# Mutating a minibinder against SecB

The target is preprotein translocase subunit SecB from Halanaerobium: METINFKDSIIELKNVEYKNIGISQDIIDDIEKDKEFSIEMKTEDNYKIQELNENHVTLEYKRKKYFIPESFYEIEIIVTINYNLECEDPDLDEVKEDIDKNKKQLLLPASTQASLLIAQLTNVDTNKIPDFDPPFYKG

The starting binder has 91 residues: MSEEFFPELTEEDEEEFEELWEEFKKEQNKDIAKILLLYRKLQKAKGKDPDEYEEARREFLEARREYLQKQLDFQQRFQELYLEFLARNRA

This is the structural model for those sequences.
Amino acid sequence: METINFKDSIIELKNVEYKNIGISQDIIDDIEKDKEFSIEMKTEDNYKIQELNENHVTLEYKRKKYFIPESFYEIEIIVTINYNLECEDPDLDEVKEDIDKNKKQLLLPASTQASLLIAQLTNVDTNKIPDFDPPFYKG
Amino acid sequence: MSEEFFPELTEEDEEEFEELWEEFKKEQNKDIAKILLLYRKLQKAKGKDPDEYEEARREFLEARREYLQKQLDFQQRFQELYLEFLARNRA
């Protein structure tokens, strides 16, 4: 089988959602009662193959940022990456497998943009938590 | 036109990134909890005792600044690790 090459990425920002979230009532209650509380910032990365043929592949990357319990903000970023495929008569099942094995590298242009956007969005309000994620896809 | 090279990550490189990220997340969550507590204290002091409000404001802004510094330090450490991967993979 010939080596499959992904070349000449084209990136498109498809959607940006930012929700202002207040402080969770559970946390407020704990603070009012002088109890310890915890909060966790979550990053969820997902991708899917939007289009795949012999000549190109389009990957859709999605990153969500939120807190448990809900606080500060919820963010969703959707970015697509289009690659040209360089492979004579590719086996599409093998291409899908290769994409999954190399997803961190193949999604890097999209995850980099998502990290930059999130840093900008989260650093506007002084009363929110700024977030500077590493640029890599987080599985 | 331009050819972008994105170095392949080895299994060891991926593990290093995941470990650094997980370590950072644990510290980040603690700092976020501290900032949230101070922000709530600031909200409760607003419009009441001016001395209490000013103290709460200073504490909140200081904790936020410490958090921001840790975020920037983490980005620098992460970039340095990425540059190490580039050097290793070109050898």
């Amino acid at each position: 089988m010939e080596t499959i090459n992904f070349k000449d990425s084209i990136i498109e920002l498809k959607n940006v959602e930012y929700k202002n979230i207040g402080i969770s009532q559970d946390i407020i209650d704990d603070i009012e009662k002088d109890k310890e509380f915890s909060i966790e910032m979550k990053t969820e990365d997902n991708y899917k193959i939007q289009e795949l043929n012999e000549n190109h592949v389009t990957l859709e990357y999605k990153r969500k940022k939120y807190f448990i319990p809900e606080s500060f903000y919820e963010i969703e970023i959707i970015v697509t990456i289009n690659y040209n495929l360089e492979c004579e008569d590719p086996d599409l099942d093998e291409v899908k497998e290769d994409i999954d094995k190399n997803k961190k590298q193949l999604l890097l242009p999209a995850s980099t943009q998502a990290s930059l956007l999130i840093a900008q969005l989260t650093n506007v309000d002084t009363n929110k938590i700024p977030d500077f994620d590493p640029p890599f896809y987080k599985g | 036109m331009s050819e972008e090279f994105f170095p392949e990550l080895t299994e060891e490189d991926e593990e290093e990134f995941e470990e650094l990220w997980e370590e950072f997340k644990k510290e980040q969550n603690k700092d976020i909890a501290k900032i949230l507590l101070l922000y709530r204290k600031l909200q409760k002091a607003k419009g009441k005792d001016p001395d209490e409000y000013e103290e709460a404001r200073r504490e909140f802004l200081e904790a936020r600044r410490e958090y921001l510094q840790k975020q920037l330090d983490f980005q620098q450490r992460f970039q340095e690790l990425y540059l190490e991967f580039l050097a290793r993979n070109r050898a």

The target site spans a hydrophobic patch around F37, a loop running from D125 to G139, and a helix bearing K104 and Q105. The binder meets it with two helices and an N-terminal loop. All structures and effects here are computed; none is measured. Each binder mutant is built on and compared with the reference, the best design so far.

## E to A at position 14, L to F at position 36

What if helix 1 loses a charge and gains a ring?

Prediction: The mutant comes out behind. Originally, E14 lies against target K104, and L36 nestles among target I23, I27, F37 and F72. The mutant cannot be placed reliably, so its contacts offer no explanation.

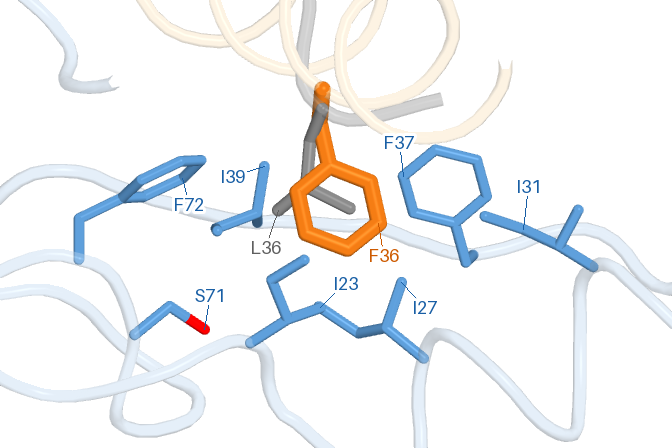
L to F at position 36 near target I23, F37 and F72, with the old side chain gray, the new orange and target residues blue. Throughout, dashed lines are the polar contacts of just the one model drawn; the description keeps to bonds found in a majority of the models.

## F to E at position 5, Q to F at position 79

Do these loop and helix 2 positions matter?

Prediction: The pair is predicted to boost binding and becomes the reference. Neither old residue has a steady partner. Now E5 grazes target N5, F6 and K7, and F79 brushes target F136. New salt bridges elsewhere, to target K101 and K104, may contribute.

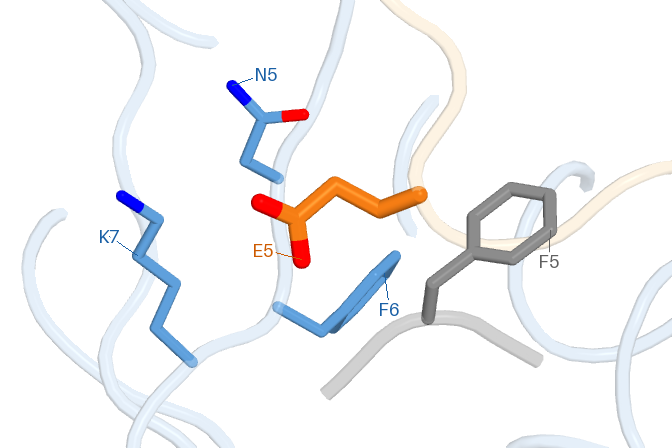
F to E at position 5 near target N5, F6 and K7, with the old binder overlaid on the new pose.

## F to L at position 6, I to D at position 32

How does a smaller loop residue fare with an acid in helix 1?

Prediction: Modelled binding diminishes. The binder shifts, and position 6 loses target Q105 and L106. Whereas I32 packs against target M41, F67 and I129, D32 sits near target D131, probably trading hydrophobic contact for repulsion.

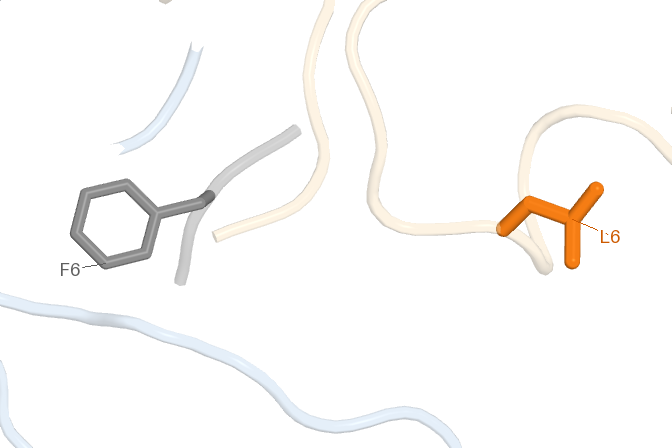
F to L at position 6, with the old binder overlaid on the new pose.

## F to M at position 17, Q to I at position 75

What follows when each helix receives a different nonpolar side chain?

Prediction: The mutant comes out about level, so the reference stays. F17 rests on target K104 and F136, while M17 only skims F136. I75 replaces hydrogen bonds to the target backbone with packing on F132, D133 and P134. The effects may cancel, or both be small.

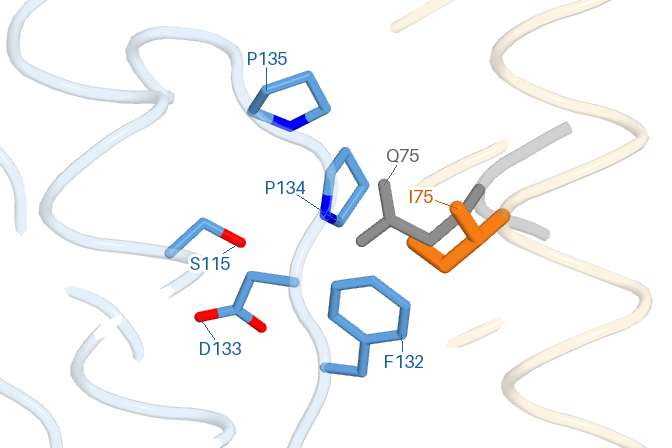
Q to I at position 75 beside target F132 through P135.

## F to L at position 6, K to E at position 25

What if the loop leucine accompanies a charge reversal in helix 1?

Prediction: This mutant comes out far ahead and becomes the reference. L6 packs on target N102 and L106, where phenylalanine meets Q105 and L106. K25 pairs with target E40 but lies near positive K42; E25 instead bridges to target K138, plausibly a better charge match. Neither mutation is isolated, but the result points to D32 as the earlier liability.

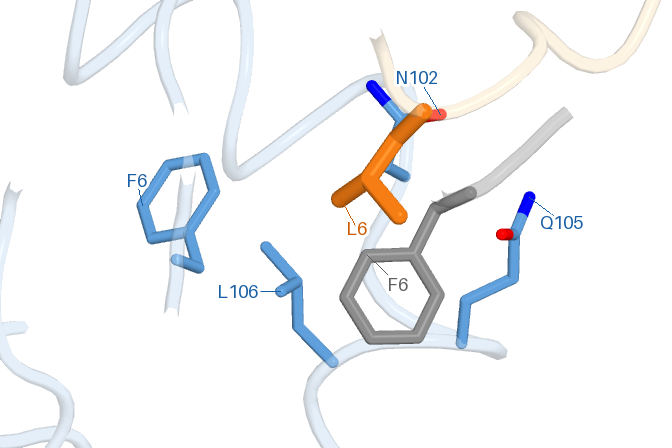
F to L at position 6 among target F6, N102, Q105 and L106.

## P to V at position 7, Q to I at position 75

How does isoleucine in helix 2 combine with removing a loop proline?

Prediction: Computed binding gets a boost, and both mutations join the reference. Position 7 keeps its backbone hydrogen bond to target Q105, and binder E5 adds another. I75 gives up a hydrogen bond to target D133 but packs on F132, D133 and P135, a stretch whose rings may suit a nonpolar partner.

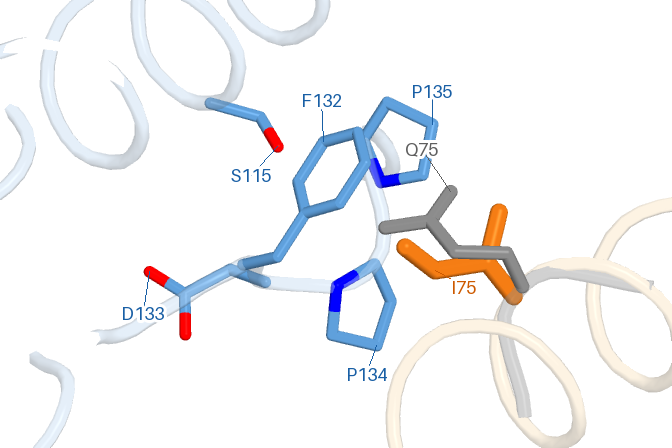
Q to I at position 75 near target F132, D133 and P135.

## V to T at position 7, F to L at position 79

What about adding a loop hydroxyl and removing a helix 2 ring?

Prediction: Expected binding holds steady, and the reference stands. T7 still bonds to target Q105 through its backbone, which needs no particular side chain. L79 loses target P135 but retains F136.

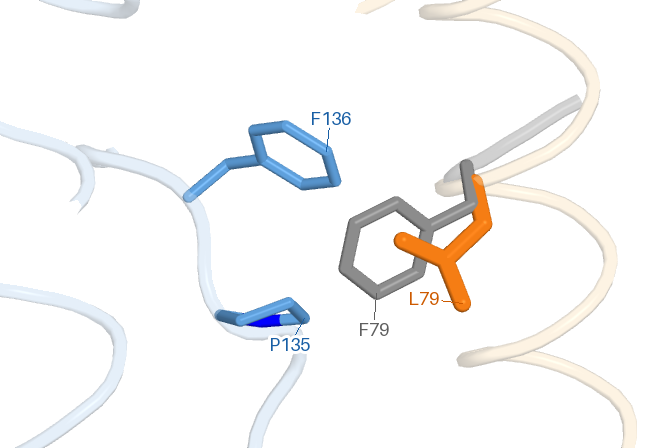
F to L at position 79 beside target P135 and F136.

## L to F at position 6, F to L at position 17

What happens when the loop and helix 1 exchange residues?

Prediction: The exchange comes out behind. Binder position 6 loses target N102, and position 17 keeps target K104 but loses F136. Either loss could matter, the second removing contact between aromatic rings.

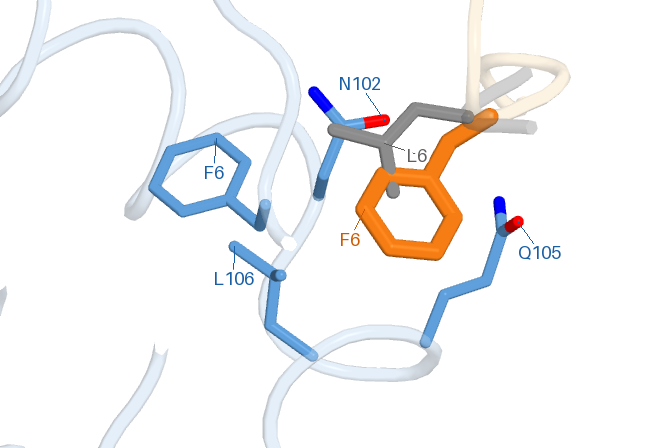
L to F at position 6 among target F6, N102, Q105 and L106.

## V to G at position 7, F to K at position 78

How do a loop glycine and a helix 2 lysine fare?

Prediction: They are predicted to diminish binding greatly. K78 still meets target P134 and F136, but brings charge to a nonpolar surface. G7 keeps its bond to target Q105, while binder L6 loses target N102 and L106. A looser loop and a poorly solvated charge are both plausible causes.

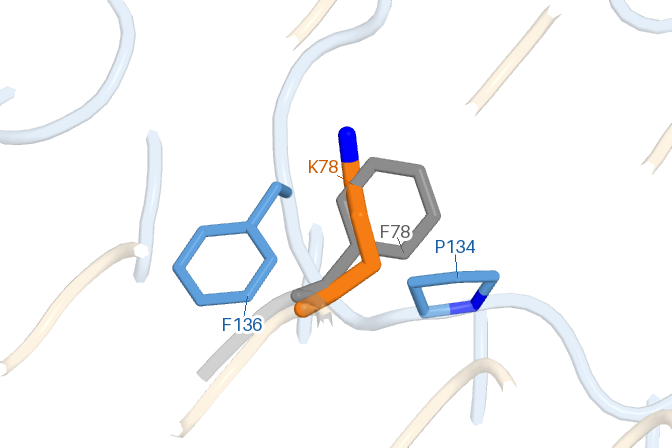
F to K at position 78 beside target P134 and F136.

## N to E at position 29, Y to L at position 82

What if helix 1 gains an acid while helix 2 loses a ring?

Prediction: This pair falls behind the reference. N29 hydrogen-bonds to the backbone of target M41; E29 bonds to target S38 instead and lies near E40, which may repel it. L82 preserves tyrosine's contact with target F136.

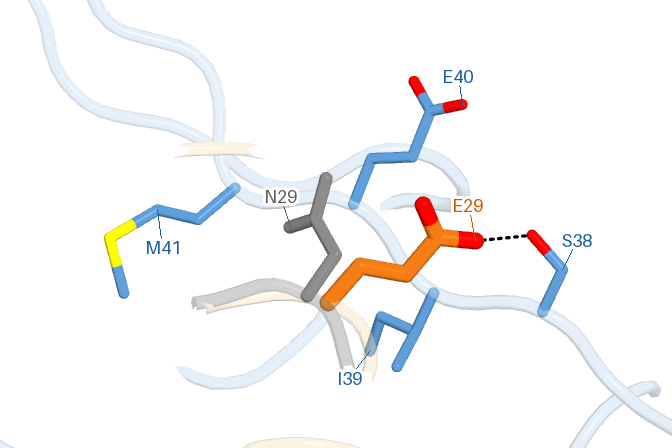
N to E at position 29 near target S38, E40 and M41.

## F to L at position 17, F to Y at position 79

What comes of replacing a phenylalanine in each helix?

Prediction: Binding is expected to diminish. L17 loses target F136 and only grazes K104, while Y79 keeps target F136 without P135. Both L17 mutants lose the same aromatic contact, suggesting leucine fits poorly here.

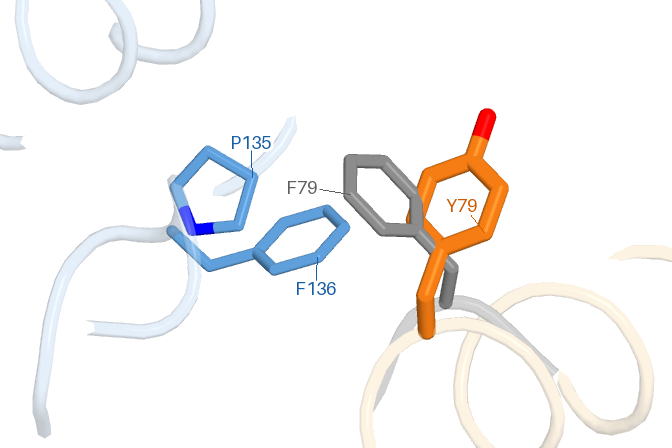
F to Y at position 79 beside target P135 and F136.

## N to L at position 29, A to F at position 33

How does a more hydrophobic helix 1 perform?

Prediction: It comes out behind. L29 leans on target I39, abandoning E40 and the M41 hydrogen bond, which leucine's side chain cannot make. F33 meets target F37, as alanine does. The lost bond or the added bulk could be responsible.

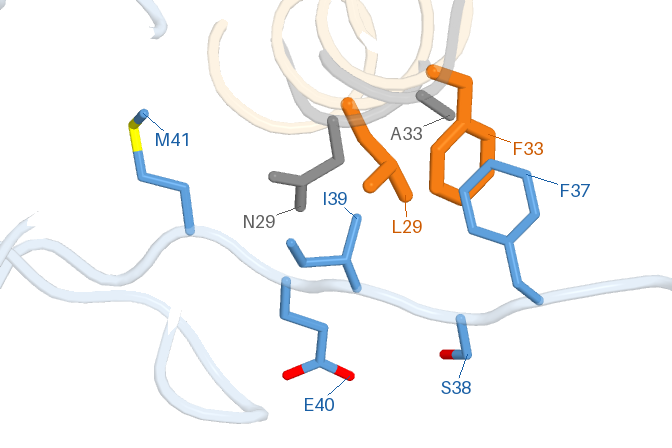
N to L at position 29 and A to F at position 33 along target F37 through M41.

## L to E at position 72, Y to K at position 82

What do two new charges do in helix 2?

Prediction: They diminish modelled binding. L72 packs against target F132, which E72 scarcely reaches. K82 takes over tyrosine's contact with target F136. Both aromatic partners probably prefer uncharged neighbors.

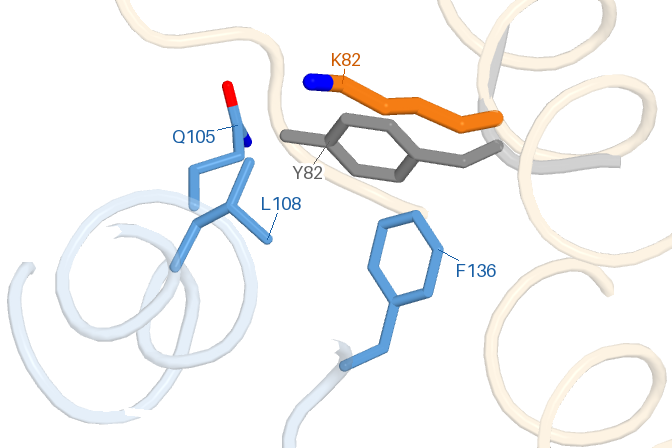
Y to K at position 82 near target Q105, L108 and F136.

## F to E at position 17, R to S at position 64

What if helix 1 gains a charge and helix 2 loses one?

Prediction: The mutant lands behind. E17 forms a salt bridge with target K104 but loses F136, and binder E14 loses its own bridge to that lysine. The shorter S64 keeps target P130 but not T126. The new bridge apparently cannot offset these losses.

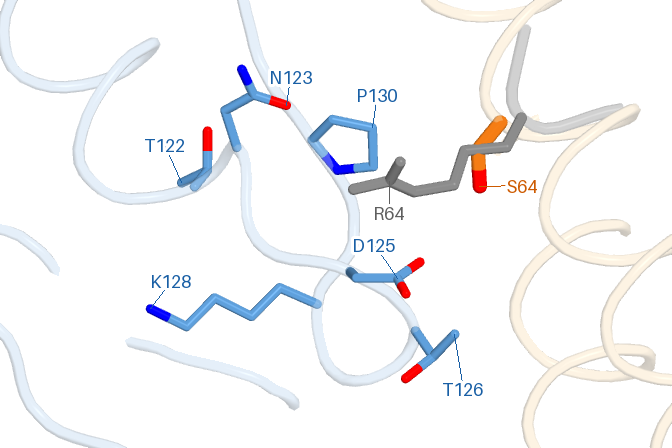
R to S at position 64 near target T126 and P130.

## K to N at position 44, F to Y at position 79

Does an amide in helix 1 plus a hydroxyl in helix 2 matter?

Prediction: The result is roughly a tie, leaving the reference unchanged. N44 gives up a salt bridge with target E32, while Y79 retains target P135 and F136. Tyrosine seems tolerated, adding to the suspicion on L17 earlier.

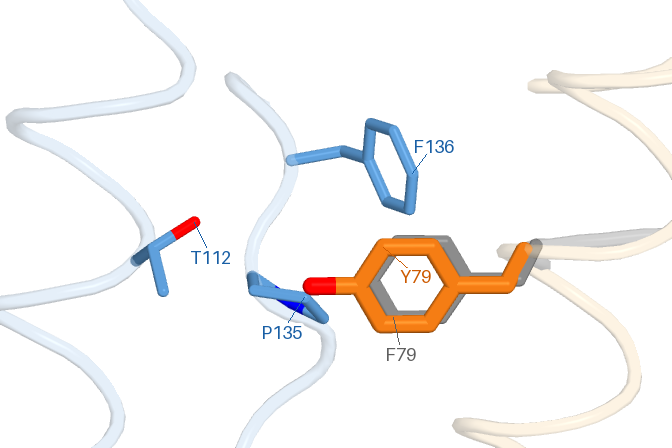
F to Y at position 79 near target T112, P135 and F136.

## L to I at position 68, I to S at position 75

How does helix 2 respond to one reshaped and one shortened side chain?

Prediction: Computed binding is about the same, and the reference remains. I68 keeps target P130 and adds F132, perhaps compensating for S75, which only brushes the target stretch that isoleucine packs against.

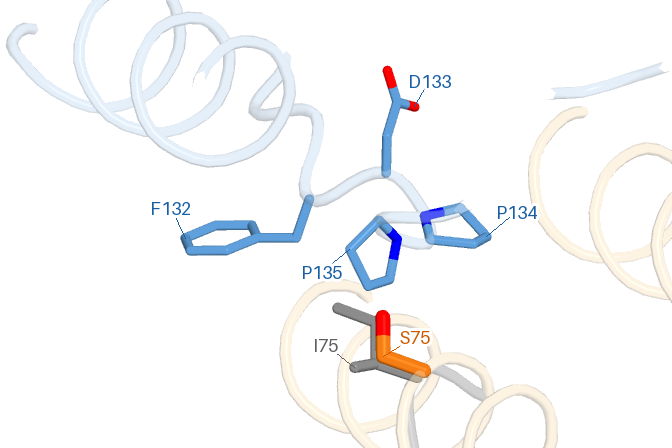
I to S at position 75 beside target F132 through P135.

## L to H at position 6, N to V at position 29

What if the loop becomes more polar and helix 1 less so?

Prediction: The pair comes out behind. H6 keeps none of leucine's steady contacts. V29 forfeits the bond to target M41 and settles on F37, I39 and F67, while binder I32 loses target M41 and I129. Disruption at either site could explain the result.

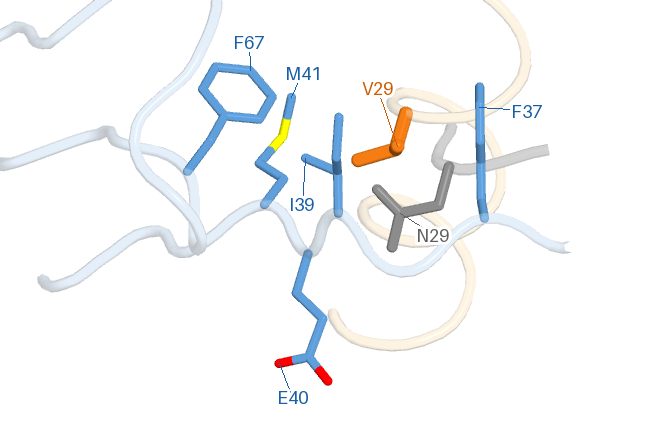
N to V at position 29 among target F37, I39, M41 and F67.

## The final design

The best design comes out far ahead of the start in the prediction: MSEEELVELTEEDEEEFEELWEEFEKEQNKDIAKILLLYRKLQKAKGKDPDEYEEARREFLEARREYLQKQLDFIQRFFELYLEFLARNRA

It carries the new residues E5, L6, V7, E25, I75 and F79, and its interface is modelled with confidence.

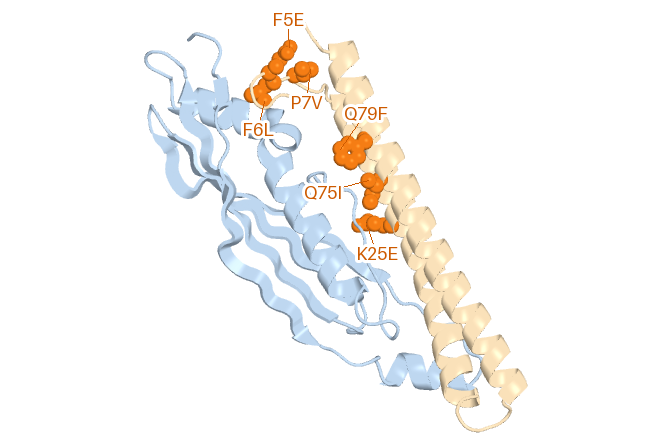
The final complex, with the target pale blue, the binder pale orange and mutated side chains as orange spheres.

## What this target wants

Mutations come in pairs, so individual preferences are inferences. The predictions favor large, mostly aromatic binder residues at 17, 78, 79 and 82 around target F136, and leucine at 72 against target F132. Nonpolar binder I32 and L36 cover the patch around target F37 and M41. Leucine at 6 suits target N102 and L106, while the neighboring binder backbone bonds to target Q105.

Among polar contacts, the predictions favor asparagine at 29 for the backbone of target M41, and glutamate at 25 opposite target K138. Binder positions 44, 68, 75 and 79 appear to allow some variation. The predictions argue against charges at 17, 32, 72, 78 and 82, leucine at 17, and replacing N29.